# Mutating a Minibinder Against an HNH Nuclease Domain Protein

The binder covers a surface of helices and loops on an HNH nuclease domain-containing protein from Tremellomycetes. Acidic side chains dot this surface, alongside a tryptophan, a tyrosine and a loop bearing a threonine and a lysine. The binder, 67 residues long, meets it with two helices.

Target sequence: MSKTSQLVSRLFAREPPPLEPGTKLWAPELKREIAGLQEHRYVIAALHLANDDIDSCHLIAQDNEGDPTADLLHATLHRREGDYWNSKYSISTHPLCNRAEAKAFVDKCEAAQRRSDDDDAPLRQRQWDELKTLVEWTRANCK

Starting binder: MSEEELREKLHVLARQLVVYAGKIAKIIEDAERRGSLSEDDIEAILHYARRIRLTLESMEKRLEEAQ

In silico complex, binder last:
């Protein structure tokens, strides 16, 4: 099993995380291991995001603004940091992304955060499924 | 950069500033309710303060370039 596959398996074995994970990395010891992967920068960015490392993902996405994959990563990281306006602003055309549905999902996440309760489990699961799909897509399509 | 592109970029940066300041305010409000300021609170506040500083630097750079 490759290093990348081992990291994917470990990161996605956890329970779906909160919609807004805060400032702490999930596994701080993985930061350097993710950064050192011999993979495309978008695979690395998506894995950083799976590790709750919004800043590391942001550095890669902002350096590549205008690229549909970088824009999707950008929209995802902003939603997870609670910047719902910028999340919707960043949504563009990508094969994984229907613009109207993506914007509606951002609104649902914002509304759930305002309620400040634990009825957001379906949203947590959906975000996690989408991020896993994004990781798989980048591994297959970004070389 | 066109004036329209500058206005859009300034709007993006301004929204980021509001979010980061809101995070700091929330951390402080929660600390007041607890009656204490934890190490985790301090680290989070420092994180968002750094993001604000970097965002302001970006804003200044773009405004200076427009002069």
């Amino acid at each position: 099993m490759s290093k990348t596959s081992q990291l994917v398996s470990r990161l996605f074995a956890r329970e779906p995380p909160p919609l807004e994970p805060g400032t702490k990395l999930w596994a701080p010891e993985l930061k350097r291991e993710i950064a050192g992967l011999q993979e495309h920068r978008y695979v690395i960015a998506a894995l950083h995001l799976a590790n709750d490392d919004i800043d590391s993902c942001h550095l890669i996405a902002q350096d590549n603004e205008g690229d549909p994959t970088a824009d999707l990563l950008h929209a995802t990281l902003h939603r997870r940091e609670g910047d719902y306006w910028n999340s919707k602003y960043s949504i563009s055309t990508h094969p994984l992304c229907n613009r109207a549905e993506a914007k509606a999902f951002v609104d649902k996440c914002e509304a759930a955060q305002r309620r400040s309760d634990d009825d957001d489990a379906p949203l947590r699961q959906r975000q996690w499924d989408e991020l896993k799909t994004l990781v798989e897509w980048t591994r297959a399509n970004c070389k | 950069m066109s004036e329209e592109e500058l206005r859009e970029k300034l709007h993006v940066l301004a929204r980021q500033l509001v979010v980061y300041a809101g995070k700091i305010a929330k951390i402080i409000e929660d600390a007041e309710r607890r009656g204490s300021l934890s190490e985790d609170d301090i680290e989070a506040i420092l994180h968002y303060a750094r993001r604000i500083r970097l965002t302001l630097e970006s804003m200044e750079k773009r405004l200076e370039e427009a002069q």

Every structure here is computed, and each verdict on binding is a prediction from a modeled interface, not a measurement.

Each mutant is made from the baseline, the best design so far, and compared with it. Target residues are always labeled as such; all others belong to the binder.

## Mutant 1

Due to Q to R at position 16 and D to P at position 40, the predicted interaction is severely undermined. In the baseline, Q16 on helix 1 grazes target H58, H78, D83 and N86, while D40 on helix 2 forms a salt bridge with target K24. The mutant cannot be placed reliably on the target. Arginine may crowd its neighbors, and proline removes a charge, but their effects cannot be separated.

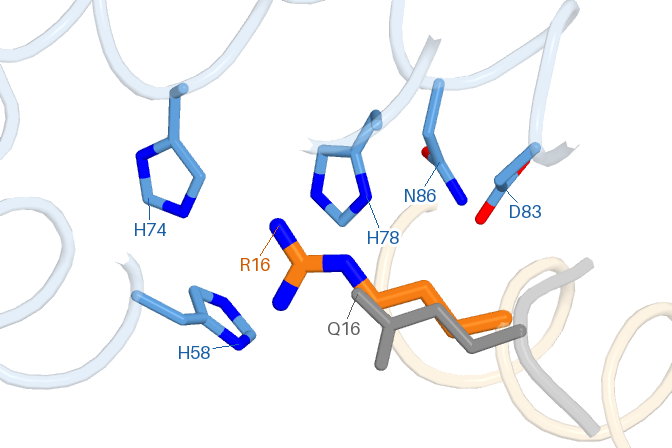
Q to R at position 16 near target H58, H74, H78, D83 and N86, with the old side chain gray, the new one orange and target residues blue. Only one of the repeated predictions is pictured each time, with dashes for its possible hydrogen bonds; a bond that most other predictions lack is treated as absent in the text.

## Mutant 2

Where E to H at position 8 and R to Y at position 51 are made, predicted affinity falls steeply. E8 only brushes target Y89, but R51 on helix 2 lies against target D55, pairs with its charge and hydrogen-bonds to target H58. No dependable complex emerges. Tyrosine cannot form that salt bridge, which makes position 51 the likelier cause.

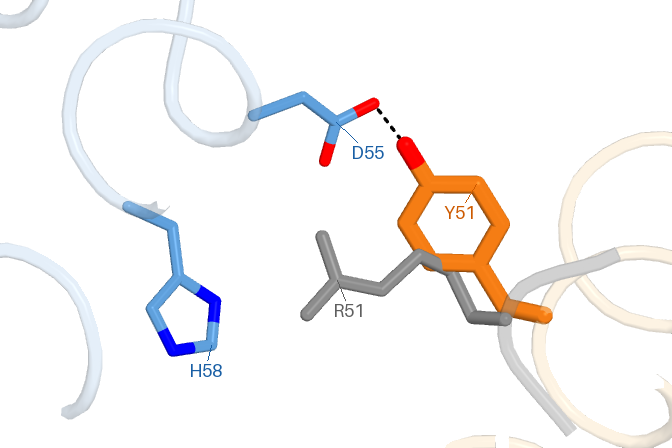
R to Y at position 51, with target D55 and H58.

## Mutant 3

The binder with K to R at position 9 and A to F at position 44 is predicted to underperform the baseline badly. K9 forms a salt bridge with target E65, and A44 just reaches target T23. The mutant's placement is uncertain. Arginine keeps the positive charge, so suspicion falls on the bulky phenylalanine, though neither mutation is isolated.

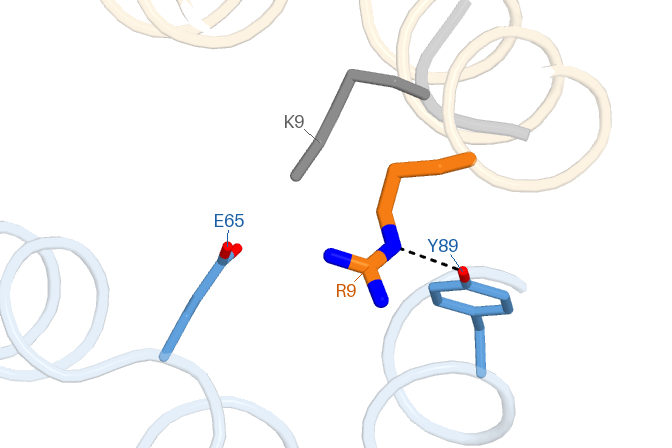
K to R at position 9, with target E65 and Y89.

## Mutant 4

For V to F at position 19, the computed verdict is a loss. V19 on helix 1 rests against target D83, and the larger ring spreads across target loop residues E81, G82 and D83. However, two hydrogen bonds disappear: the backbone bond linking V12 to target N86, and the bond from K23 to the backbone of target E81. In this setting, the added packing seems not to repay what it displaces.

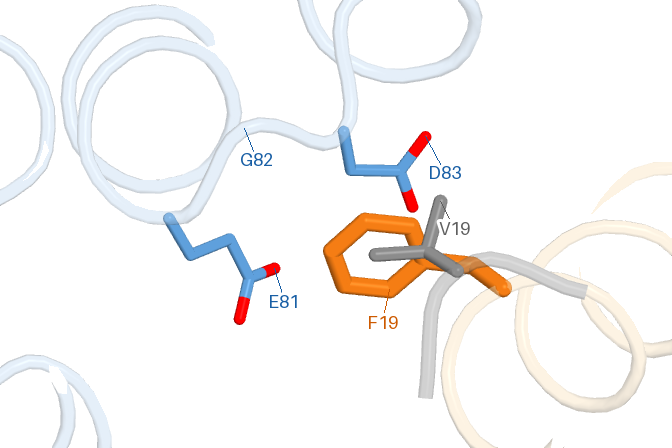
V to F at position 19, with target E81, G82 and D83.

## Mutant 5

With R to L at position 15 in place, the binder is expected to bind far worse. R15 on helix 1 lies against target W85, and with leucine no trustworthy binding mode is found. Arginine can lay a flat, positively charged group against an aromatic ring. A shorter, neutral side chain may be a poor substitute, however hydrophobic it is.

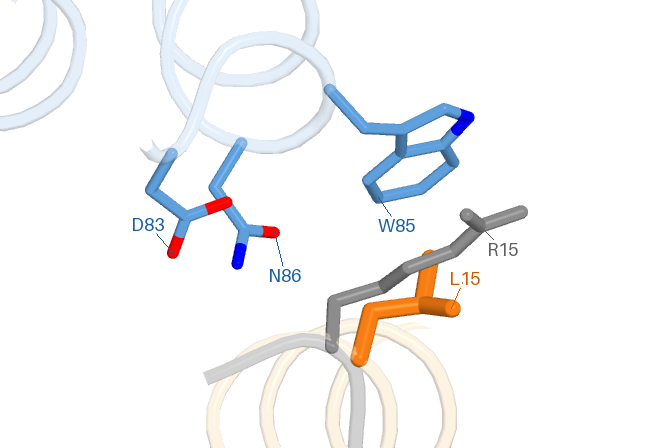
R to L at position 15, with target D83, W85 and N86.

## Mutant 6

Due to H to V at position 11 and R to Y at position 15, the modeled interaction is greatly weakened. Both positions press against target W85 before and after, so the contacts alone do not explain the result. Touching the tryptophan is apparently not enough.

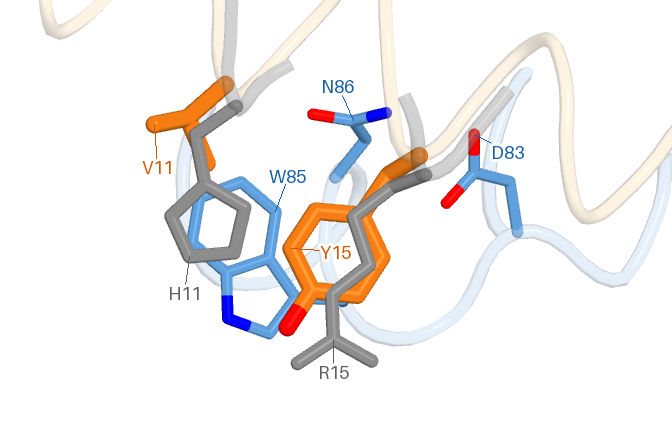
R to Y at position 15 and H to V at position 11, with target D83, W85 and N86.

## Mutant 7

Where D to N at position 40 and A to L at position 44 are made, predicted affinity drops sharply. Asparagine lacks the charge that pairs D40 with target K24, and leucine adds bulk where A44 skims target T23. Either could disturb the fit of helix 2 along this loop, but there is no reliable structure to show how.

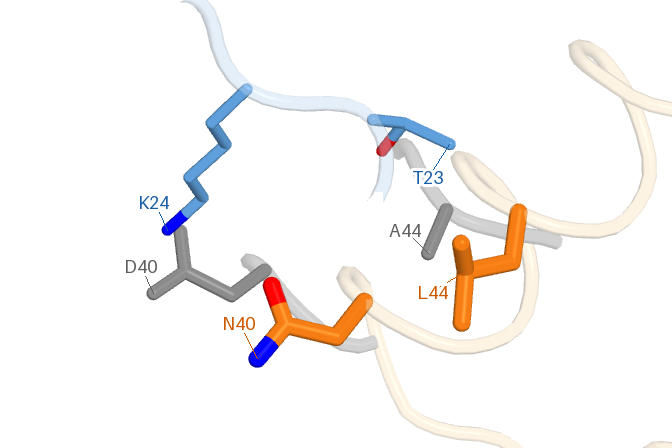
D to N at position 40 and A to L at position 44, with target T23 and K24.

## Mutant 8

The binder with only R to Y at position 15 is predicted to underperform the baseline. Tyrosine keeps the contact with target W85, suggesting again that arginine's charge or shape matters. The loss is smaller than in mutant 6, so valine at position 11 appears to do additional harm, at least alongside Y15.

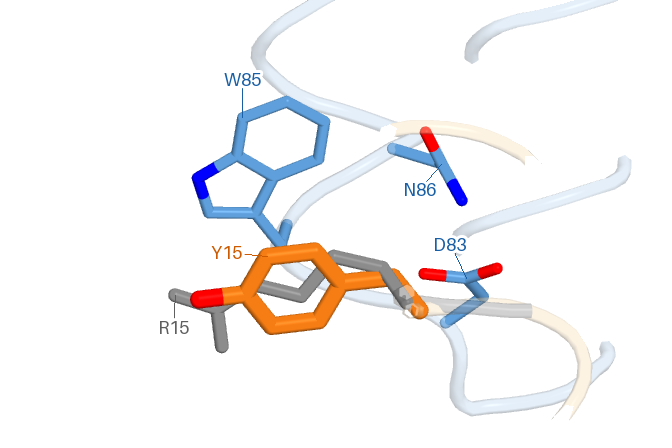
R to Y at position 15, with target D83, W85 and N86.

## Mutant 9

For E to I at position 8 with K to T at position 23, the computed verdict is a heavy loss. E8 scarcely meets target Y89, whereas K23 forms a salt bridge with target E20 and a hydrogen bond to the backbone of target E81. Short, neutral threonine is unlikely to replace either link. The mutant has no well-defined placement, and isoleucine may share the blame.

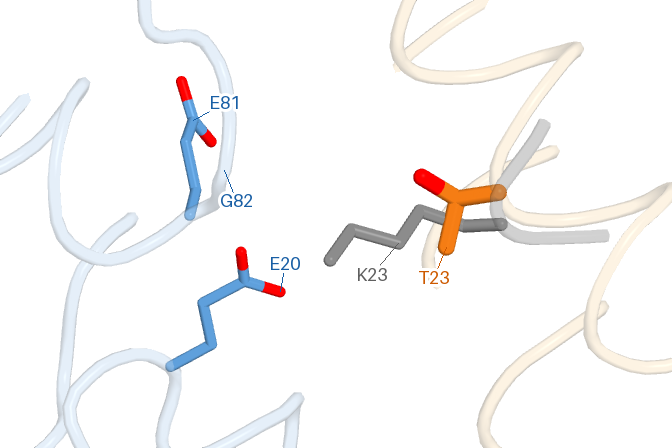
K to T at position 23, with target E20, E81 and G82.

## Mutant 10

With H to V at position 11 and V to L at position 12 in place, much poorer binding is expected. H11 contacts target W85, while V12 sits against target Y89 and makes a backbone hydrogen bond with target N86. No credible complex results. Leucine may be too large for so close an approach, and valine at position 11 is already suspect.

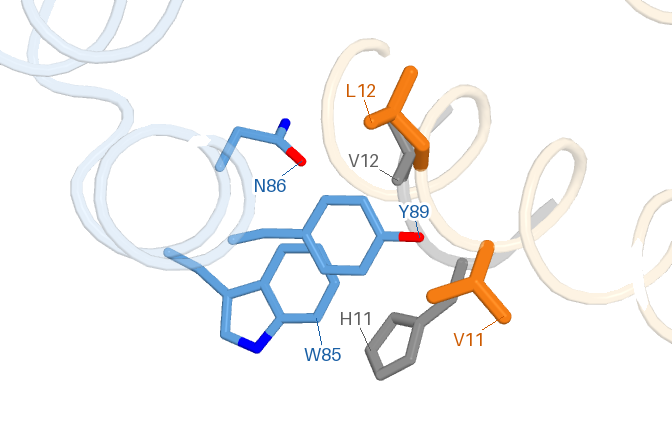
V to L at position 12 and H to V at position 11, with target W85, N86 and Y89.

## Mutant 11

Due to D to Q at position 40 and H to D at position 47, the predicted interaction is undermined. The salt bridge to target K24 dwindles to a glancing contact, while D47 keeps histidine's packing against target T23 and adds a hydrogen bond to it.

Elsewhere, Y20 and R51 gain interactions with target E81, but the hydrogen bonds from K23 to that residue's backbone and from R51 to target H58 are lost. The trade appears unfavorable, perhaps partly because it brings an acid near target D55.

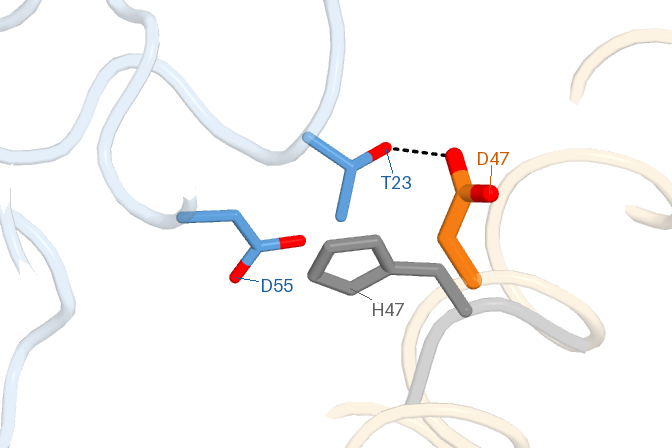
H to D at position 47, with target T23 and D55.

## Mutant 12

Where A to N at position 44 is made, predicted affinity declines. Asparagine turns a faint contact with target T23 into a hydrogen bond, so the contacts offer no explanation. The bond may fail to offset the cost of stripping water from an amide and giving up helix-favoring alanine.

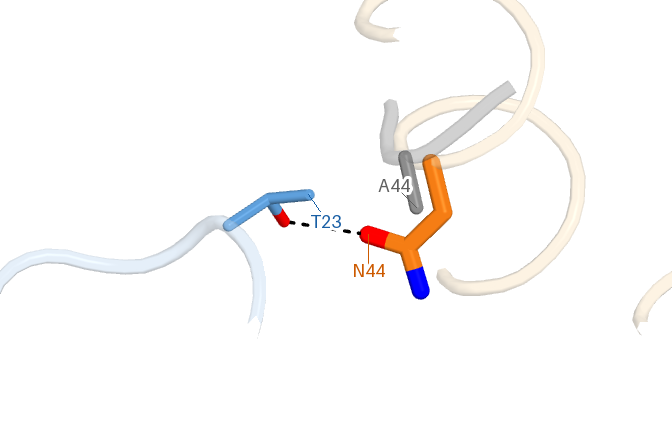
A to N at position 44, with target T23.

## Mutant 13

The binder with K to E at position 23 is predicted to fall far short of the baseline. Glutamate can neither pair with target E20 nor donate lysine's hydrogen bond to the backbone of target E81. Repulsion from these acidic residues is a reasonable inference, although the mutant's position on the target is unresolved.

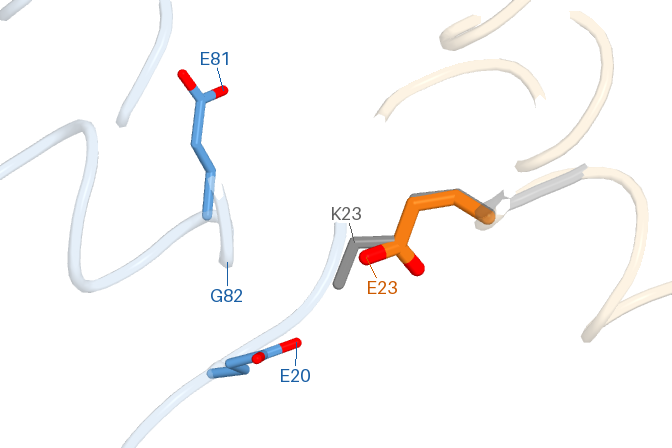
K to E at position 23, with the mutant overlaid on the baseline's pose beside target E20, E81 and G82.

## Mutant 14

For R to W at position 15 with R to A at position 51, the computed verdict is a large loss. One arginine is taken from target W85, the other from target D55 and H58, and no convincing complex remains. Losing two positive charges probably suits this acidic surface poorly. The starting binder is still the baseline.

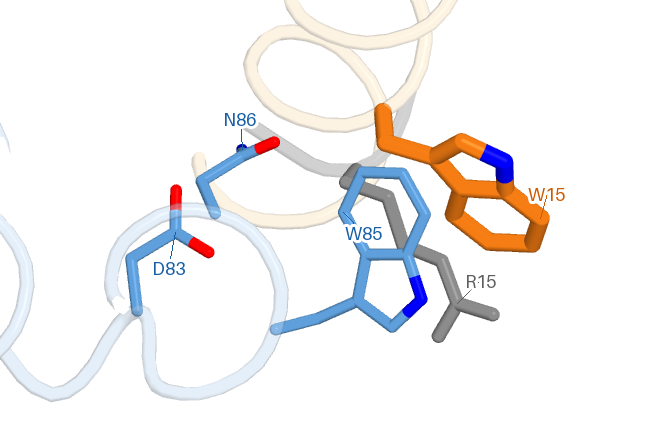
R to W at position 15, with target D83, W85 and N86.

## Mutant 15

With V to A at position 12 and H to Y at position 47 in place, the binder is expected to bind better. A12 preserves both the backbone hydrogen bond with target N86 and the packing against target Y89. Y47 keeps the contact with target T23 and extends to target D55, while Y20 now rests against target E81 and hydrogen-bonds to it.

Alanine may let helix 1 settle more comfortably while tyrosine fills space beside helix 2, but neither can be credited alone. Both enter the baseline.

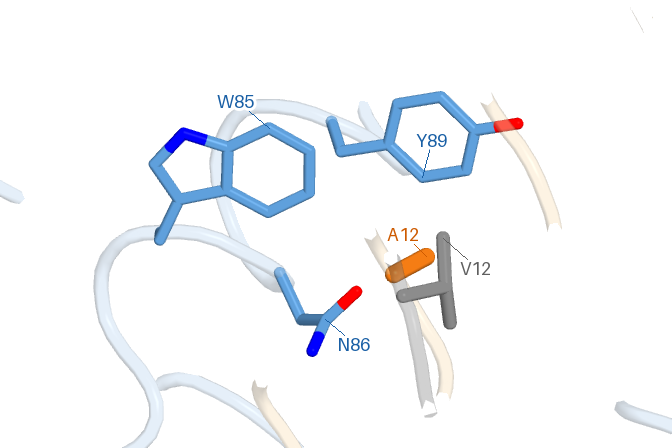
V to A at position 12, with target W85, N86 and Y89.

## Mutant 16

Due to H to D at position 11, the predicted interaction is reinforced. Histidine lies against target W85, whereas aspartate hardly reaches it, so contacts do not account for the gain. One possibility is that D11 steadies R15, a helical turn away, through charge attraction that valine could not offer. The mutation is carried forward.

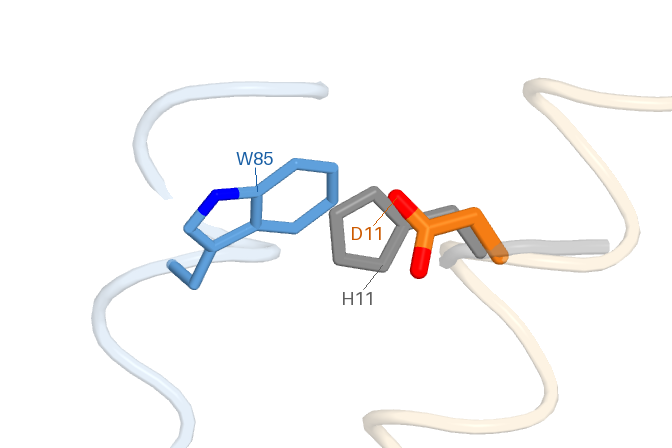
H to D at position 11, with target W85.

## Mutant 17

Where V to F at position 19 and S to V at position 58 are made, predicted affinity climbs. F19 again widens a contact with target D83 to include target E81 and G82. On helix 2, V58 meets target Q62, where serine has no lasting contact. Q16 gains packing against target N86, although K23 loses its links to target E20 and E81.

F19 alone is unfavorable in mutant 4, so the gain may come from V58 or from a changed background that accommodates the ring. Notably, the hydrogen bond between position 12 and target N86 survives this time. Both mutations join the baseline.

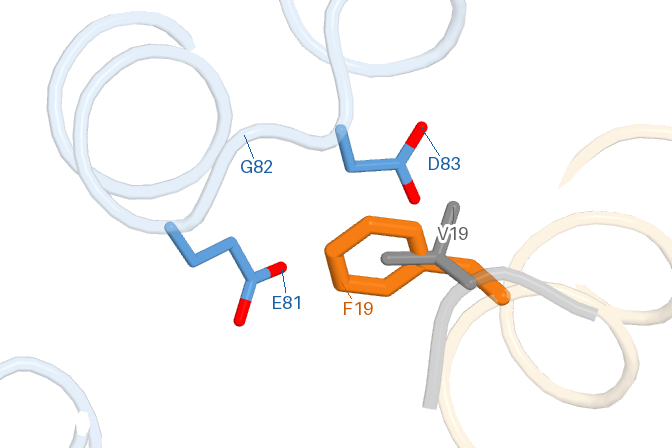
V to F at position 19, with target E81, G82 and D83.

## Mutant 18

The binder with D to L at position 40 is predicted to roughly match the baseline. Leucine gives up the salt bridge with target K24 and only grazes that residue. The charge pair seems to add little here, perhaps because water competes for both partners. The baseline keeps D40.

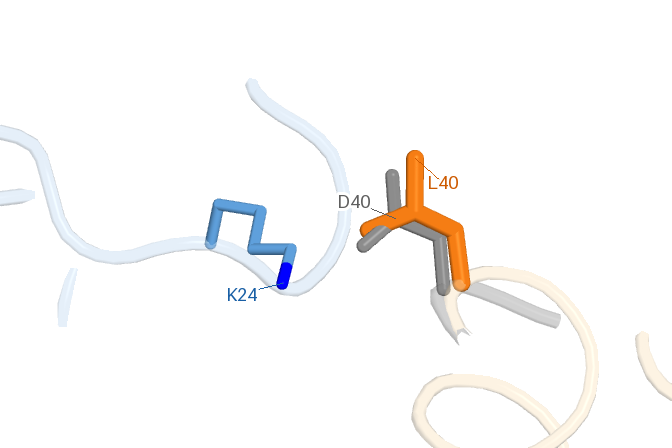
D to L at position 40, with target K24.

## Mutant 19

For E to L at position 8 with Y to E at position 47, the computed verdict is a major loss. Position 8 stays at the fringe of target Y89. E47 still touches target T23, but tyrosine's packing against target D55 and hydrogen bond to its backbone give way to two negative charges close together. R51 also leaves target H58 and picks up target I54 and E81.

Repulsion at position 47 is the likely cause, consistent with mutant 11, though neither mutant isolates it. The baseline is unchanged.

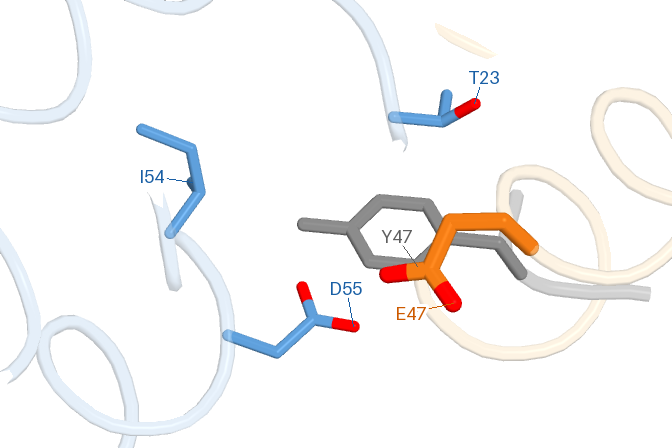
Y to E at position 47, with target T23, I54 and D55.

## The resulting design

The best design is mutant 17, predicted to bind far better than the starting binder. It carries H to D at position 11, V to A at position 12, V to F at position 19, H to Y at position 47 and S to V at position 58.

Final binder: MSEEELREKLDALARQLVFYAGKIAKIIEDAERRGSLSEDDIEAILYYARRIRLTLEVMEKRLEEAQ

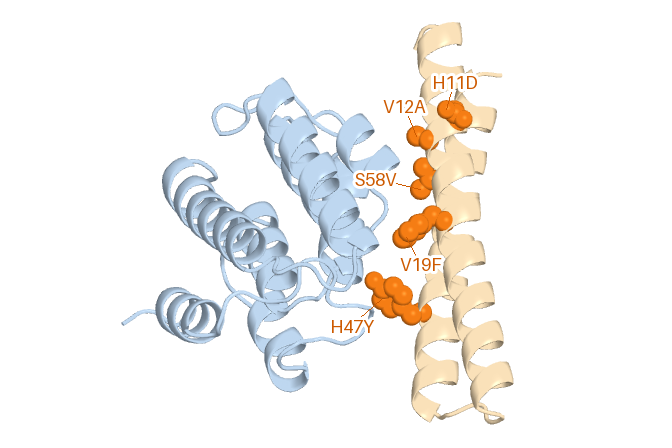
The whole final complex, with the target pale blue, the binder pale orange and side chains that differ from the start as orange spheres.

## What this target wants

On helix 1, the predictions favor arginine at position 15 against target W85, aspartate at position 11, and a small residue at position 12 beside target N86 and Y89. Q16 fits against target H78 and N86. Aromatic F19 and Y20 cover the target loop from E81 to D83, although F19 is favored only in combination with other mutations.

On helix 2, they favor tyrosine at position 47 across target T23 and D55, and valine at position 58 against target Q62, each gained as part of a pair. Basic side chains complement the target's acids: R50 and R51 pair with target D55, while R62 joins K9 of helix 1 at target E65.

The predictions disfavor leucine or tyrosine at position 15, glutamate at position 23 and asparagine at position 44. Less directly, paired mutations argue against replacing R51, placing an acid at position 47 or valine at position 11, and enlarging position 12 or 44. The salt bridge at position 40 appears dispensable, and an extra contact is no guarantee of better predicted binding.